User: The target is a YCII-related domain-containing protein from Spirosomataceae.

Target sequence: MTQYAIIANDATDENALERRTAARTEHLENIKKLKASDNFIKAAAMLNDNGDMCGSIMLMQFEDRAAFDQYLASEAYVTQNVWGEIKVQEVKVAPI

Starting nanobody: EVQLVESGGGLVQAGGSLRLSCVASGITSSNNSYAWYRQPPGNERDWVATIIRGNVLYADSVKGRFTVSRDNAKNTLYLQMNSLEPEDTATYYCWDANDKIWGQGTLVTVSS

Predicted complex (target, then binder):
Amino acid sequence: MTQYAIIANDATDENALERRTAARTEHLENIKKLKASDNFIKAAAMLNDNGDMCGSIMLMQFEDRAAFDQYLASEAYVTQNVWGEIKVQEVKVAPI
Amino acid sequence: EVQLVESGGGLVQAGGSLRLSCVASGITSSNNSYAWYRQPPGNERDWVATIIRGNVLYADSVKGRFTVSRDNAKNTLYLQMNSLEPEDTATYYCWDANDKIWGQGTLVTVSS
Repeated sequence: MTQYAIIANDATDENALERRTAARTEHLENIKKLKASDNFIKAAAMLNDNGDMCGSIMLMQFEDRAAFDQYLASEAYVTQNVWGEIKVQEVKVAPI
Repeated sequence: EVQLVESGGGLVQAGGSLRLSCVASGITSSNNSYAWYRQPPGNERDWVATIIRGNVLYADSVKGRFTVSRDNAKNTLYLQMNSLEPEDTATYYCWDANDKIWGQGTLVTVSS
């Protein structure tokens, strides 16, 4: 499998955190399915100076880039406009 | 059913430019994620670029030379290819990640 890091900043409008909160249940349910299919490694929410969630860091793995793109297109934080800027980097996760 | 048709391929000299088009027909959403892939002769299909919600992600090998753009009114995705090299010779495919649909491909040949 090929491993990918997603580093995504939430959108910058005043309603982005509300959309994140509304989407979070679906996001976490989908992660459970991805974990069961061995596609999910780890995730963290990014926090701003006020301690509010303002982005995501995700470590994922897929058979190929096309499978990763299918996941990304269906990601709840994408489809519900939680994320603004998205960076993706192929990575090698240390096996510890 | 969505169908994707690529066009604009052809023969071009090294250092030249070419613009590919991918027209989506059928029922599609302006929010769909699209990608360009290419398959060099005798090799596997390689990722080139992805457009998702206004973000464009590029493979390192094309960054700075290729640009993806989108015309939602025409349901058309573009790949502008500049500073072409012989290594860019491939069949280029458009892919709709949401509908899981590939186009038929368009051949680009870069001669030295």

Expert: All structures and binding effects here, however believable, are computed rather than measured.

User: Nanobody I52, numbered sequentially along the chain, sits in CDR2 against target L72 and V78. Could I52→F boost predicted affinity?

Expert: No, it is predicted to reduce binding sharply. No reliable placement is found for the nanobody, perhaps because the ring is too bulky for this spot. The starting design remains the parent, the best so far and the basis for the next step.

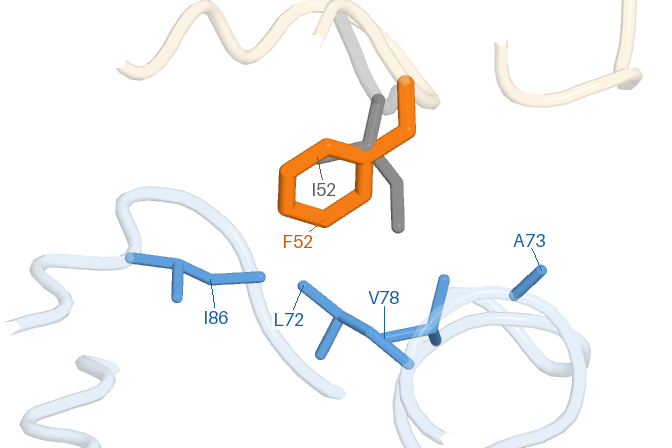
I52→F near target L72, A73, V78 and I86, with the old side chain gray, the new one orange and target residues blue. Dashes in these pictures mark polar contacts in a single prediction; the discussion ignores those that don't recur across predictions.

User: What's the binding outcome of I52→P, at that same contact with target L72 and V78?

Expert: A large predicted reduction, again without a trustworthy complex. Proline has less reach than isoleucine and constrains the backbone, either of which could spoil the fit.

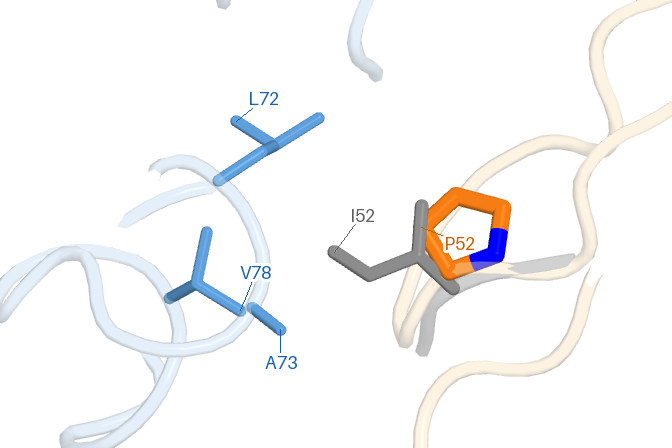
I52→P laid onto the parent's pose, with target L72, A73 and V78.

User: In CDR3, A97 rests against target D69. Explain what A97→H does to binding.

Expert: It is predicted to impair binding severely. No convincing bound arrangement emerges, so I can only infer that the space holding alanine's methyl group cannot take a ring.

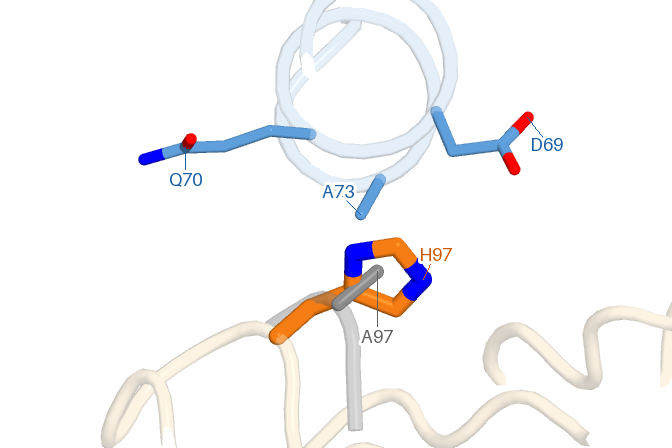
A97→H with target D69, Q70 and A73.

User: In CDR1, S33 only grazes target A73. Could S33→F strengthen predicted binding?

Expert: No, it is expected to reduce binding. Phenylalanine lies against target D69, L72 and A73, while D69 trades its hydrogen bond with nanobody T50 for one with framework Y37. The ring may gain contact at the price of disturbing its neighbors.

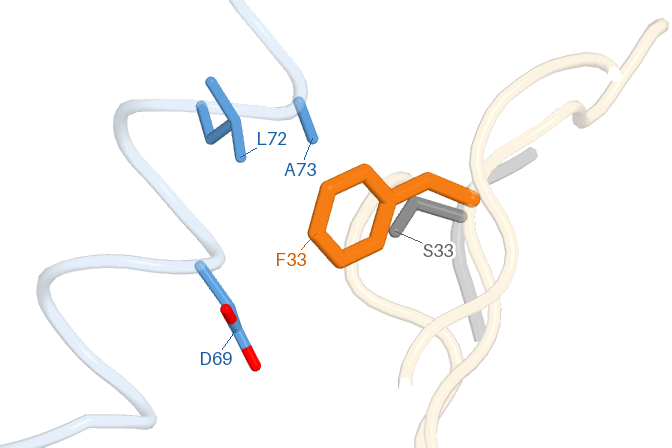
S33→F with target D69, L72 and A73.

User: R53 in CDR2 leans on target V78 and T79 and hydrogen-bonds to N81 and the T79 backbone. What's the outcome of R53→M?

Expert: No meaningful shift in predicted binding, so the parent stays. Methionine loses both hydrogen bonds but touches target V78 and N81, and nanobody Y37 gains a bond to target D69. These contacts may offset the loss.

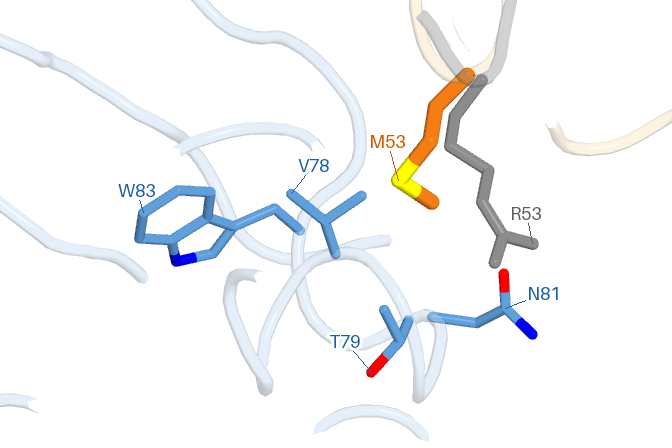
R53→M with target V78, T79, N81 and W83.

User: Explain what R53→I does, replacing the same arginine beside target V78, T79 and N81.

Expert: It greatly impairs modelled binding, and the nanobody has no dependable position on the target. Unlike arginine and methionine, isoleucine branches right next to the backbone, which this loop may tolerate poorly.

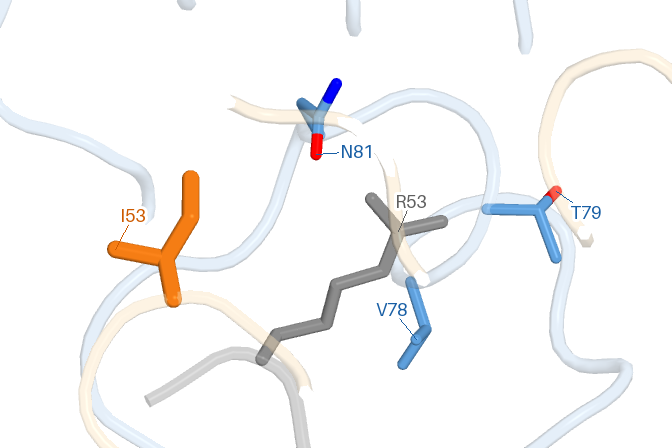
R53→I with target V78, T79 and N81.

User: Could R53→L improve on arginine's modelled hold on target V78, T79 and N81?

Expert: No, binding is predicted to stay level, and the change is not kept. Leucine contacts only target V78. That suggests arginine's hydrogen bonds add little overall, and that isoleucine's trouble is its shape.

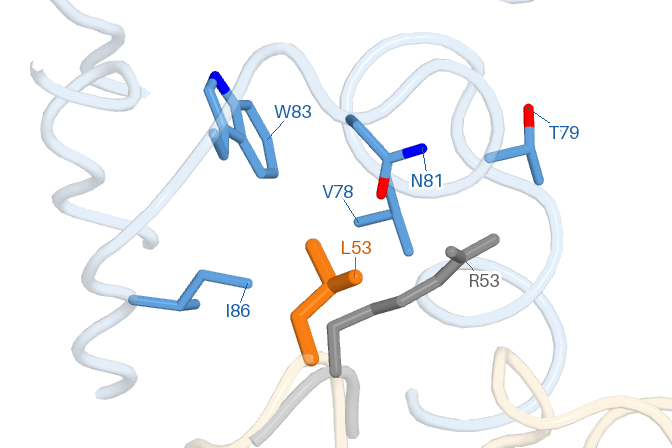
R53→L with target V78, T79, N81, W83 and I86.

User: Back at nanobody S33, with its faint touch on target A73, what's the outcome of S33→L?

Expert: A predicted improvement, making this the new parent. Leucine covers target D69, L72 and A73, as phenylalanine does, but the bond from nanobody T50 to D69 survives. A smaller, more flexible hydrophobic group seems to fill the space without crowding it.

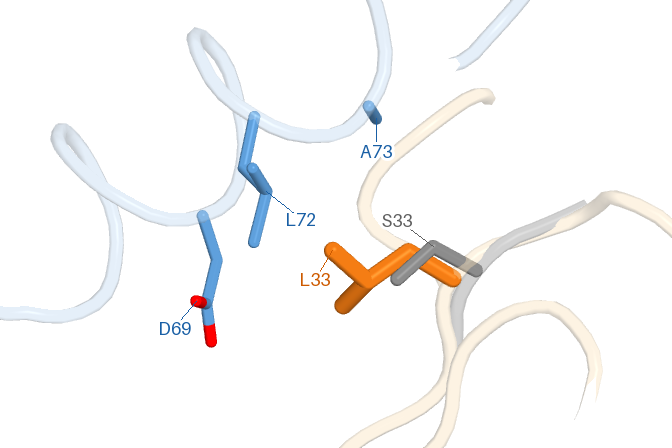
S33→L with target D69, L72 and A73.

User: In this parent, nanobody I52 sits against target V78. Explain what I52→G does.

Expert: It is expected to impair binding badly, with no credible complex to inspect. Glycine removes the hydrophobic side chain and loosens the backbone, probably costing both the contact and the loop's shape.

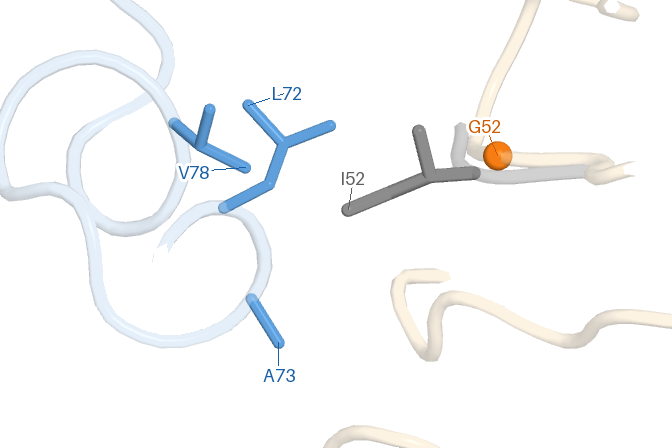
I52→G with target L72, A73 and V78.

User: Nanobody A97 still touches target D69. Could A97→Y boost computed affinity?

Expert: No, it is predicted to reduce binding steeply. As with histidine, the prediction cannot settle on a bound position, which supports the idea that there is little room here.

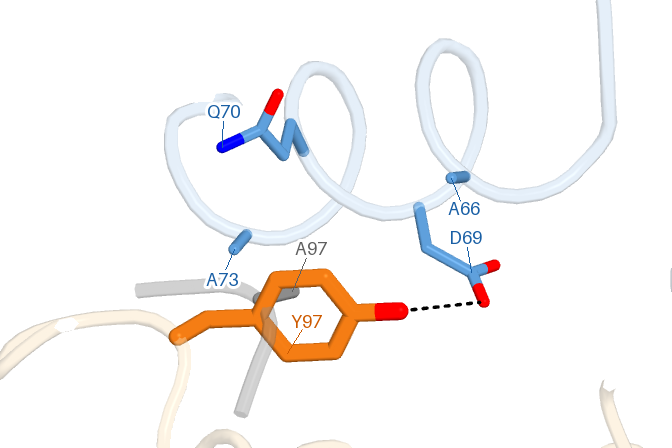
A97→Y with target A66, D69, Q70 and A73.

User: Nanobody R53 now hydrogen-bonds to target N81 and the W83 backbone. What's the outcome of R53→K?

Expert: An improvement in computed binding, so K53 joins L33 in the parent. Lysine keeps the bond to target N81, drops the one to W83 and lies along V78. Its slim chain and charged tip may serve the hydrophobic and polar parts of this site at once.

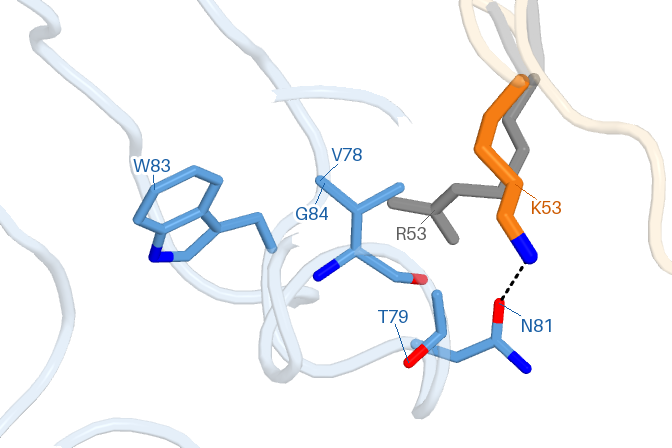
R53→K with target V78, T79, N81, W83 and G84.

User: N55 in CDR2 hydrogen-bonds to the backbone of target G84 and I86 and touches E85 and I86. Explain what N55→F does.

Expert: It strongly impairs predicted binding. The ring rests on target G84 and E85, but both hydrogen bonds vanish. This strand's backbone apparently needs a polar partner.

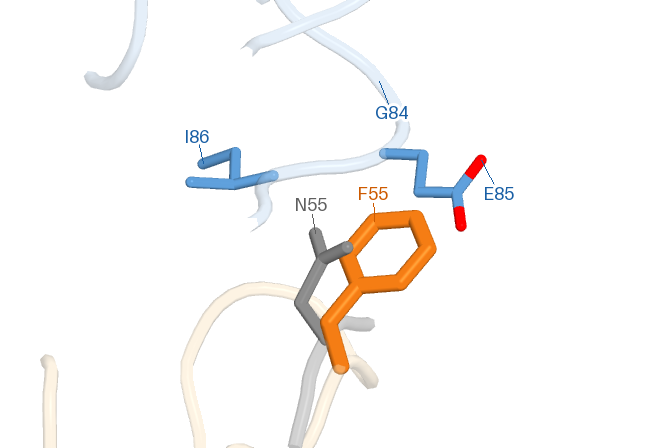
N55→F with target G84, E85 and I86.

User: Could N55→Q tighten modelled binding at that same target strand, G84 to I86?

Expert: No, binding is expected to stay level, and the parent keeps N55. Glutamine reproduces both backbone bonds and the contacts with target E85 and I86, so the amide seems to matter more than the exact length.

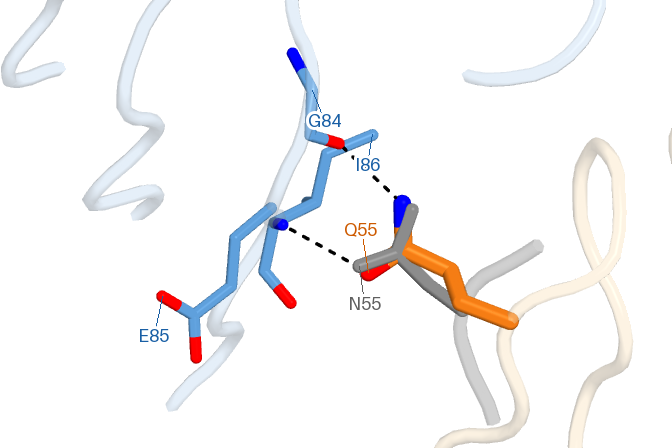
N55→Q with target G84, E85 and I86.

User: T50 in CDR2 hydrogen-bonds to target D69. What's the outcome of T50→H?

Expert: A large reduction in modelled binding. Histidine bonds to both target R65 and D69, and nanobody W95 gains contact with D69. However, nanobody N32 loses its contact and backbone bond with target A73, and Y37 stops pressing on target A66. The larger side chain may push the surrounding interface out of place.

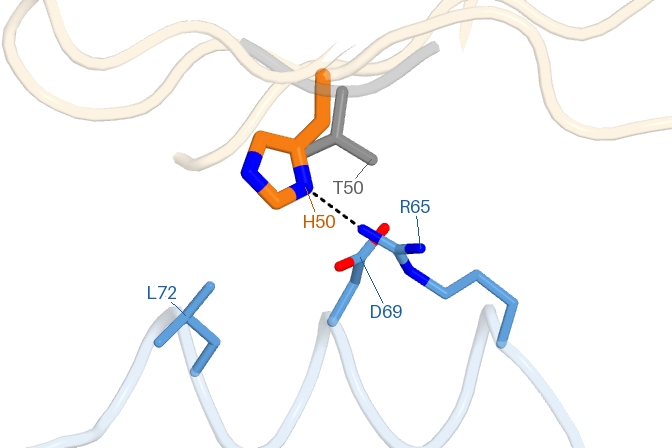
T50→H with target R65, D69 and L72.

User: Nanobody K53 lies along target V78 and bonds to N81. Explain what K53→Y does.

Expert: It is predicted to impair binding. Tyrosine keeps the V78 contact but loses the N81 bond, possibly because a rigid ring cannot place its polar tip as lysine does.

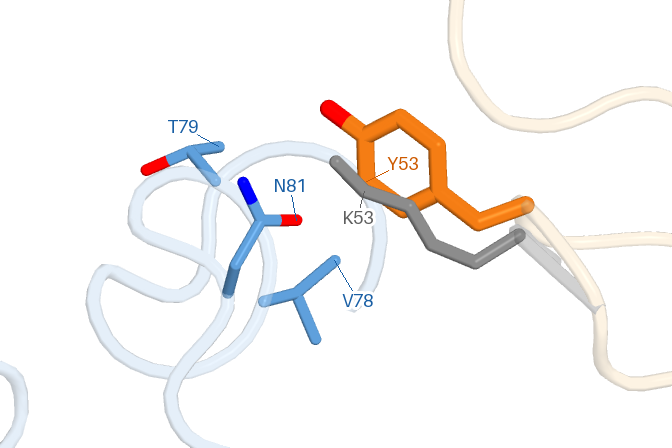
K53→Y with target V78, T79 and N81.

User: Nanobody L33 covers target D69, L72 and A73. Could L33→K boost predicted affinity?

Expert: No, it is expected to reduce binding drastically, and no reliable complex is found. Although target D69 offers an opposite charge, burying lysine beside L72 and A73 may cost more than a salt bridge could repay.

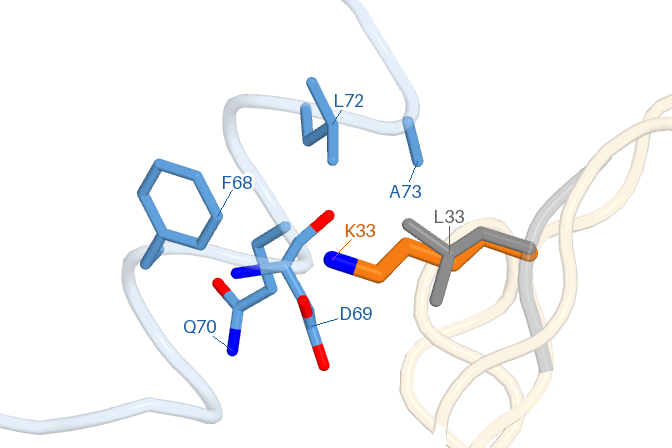
L33→K laid onto the parent's pose, with target F68, D69, Q70, L72 and A73.

User: What's the outcome of T50→I, replacing the threonine that bonds to target D69?

Expert: A large predicted reduction. Isoleucine cannot form that bond and merely brushes target R65, D69 and L72. Nanobody N32 also lets go of target A73, and I52 of target L72. Together with histidine, this suggests the position needs to be both small and polar.

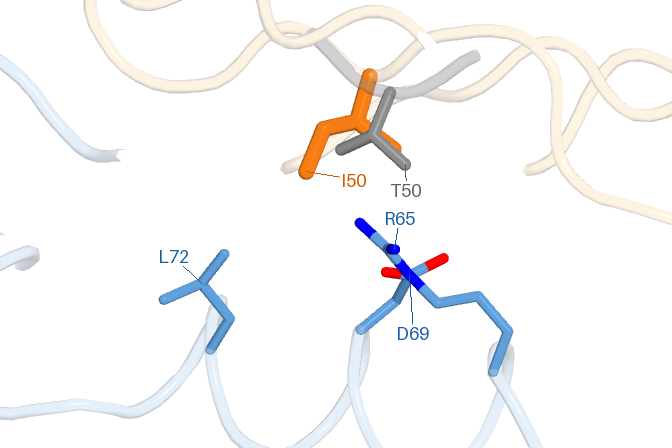
T50→I with target R65, D69 and L72.

User: L57 in CDR2 touches target V88. Explain what L57→F does.

Expert: It enhances predicted binding and is carried forward. Phenylalanine spreads across target I86, K87 and V88, while nanobody T50 and W95 gain contact with target D69. Nanobody N32 loses its hold on target A73, and Y37 its packing on target A66. Broader coverage of the strand plausibly outweighs this. The same losses accompany T50→H, so they cannot by themselves explain that step.

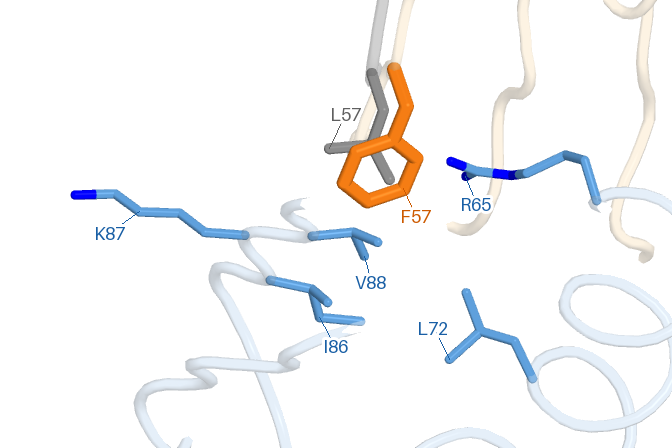
L57→F with target R65, L72, I86, K87 and V88.

User: Which design is best overall?

Expert: The one combining S33→L, R53→K and L57→F. It is predicted to bind far better than the start, with a confidently modelled interface.

Final sequence: EVQLVESGGGLVQAGGSLRLSCVASGITSSNNLYAWYRQPPGNERDWVATIIKGNVFYADSVKGRFTVSRDNAKNTLYLQMNSLEPEDTATYYCWDANDKIWGQGTLVTVSS

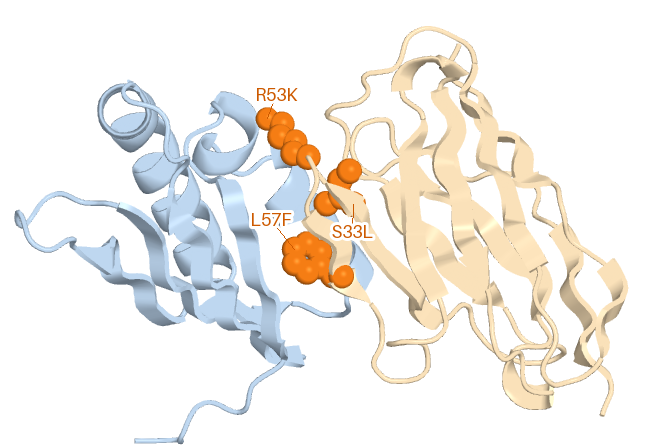
The whole final complex, with the target pale blue, the nanobody pale orange and its changed side chains L33, K53 and F57 as orange spheres.

User: What does this target want from a binder?

Expert: The predictions favor a binder that covers both the helical surface from target R65 to T79 and the strand from G84 to V88.

On the helical side, they favor a medium-sized aliphatic residue at nanobody position 33, over target D69, L72 and A73, and a small hydrogen-bonding one at 50, facing D69. Nanobody I52 supplies hydrophobic contact with target V78, while the flexible K53 reaches both V78 and N81. Three aromatic nanobody residues also contribute, though no step varies them: Y37 bonds to the target's A66 backbone, W47 meets R65, and W95 spans A66, D69 and Q70.

Along the strand, they favor an amide at nanobody position 55 for the backbone of target G84 and I86, and an aromatic ring at 57 to cover I86 through V88.

In the nanobody, they disfavor rings at 33, 50, 53, 55 and 97, lysine at 33, isoleucine at 50 or 53, and swapping I52 for phenylalanine, proline or glycine. Added contacts seem to help only when the side chain also fits the space and polarity of its site.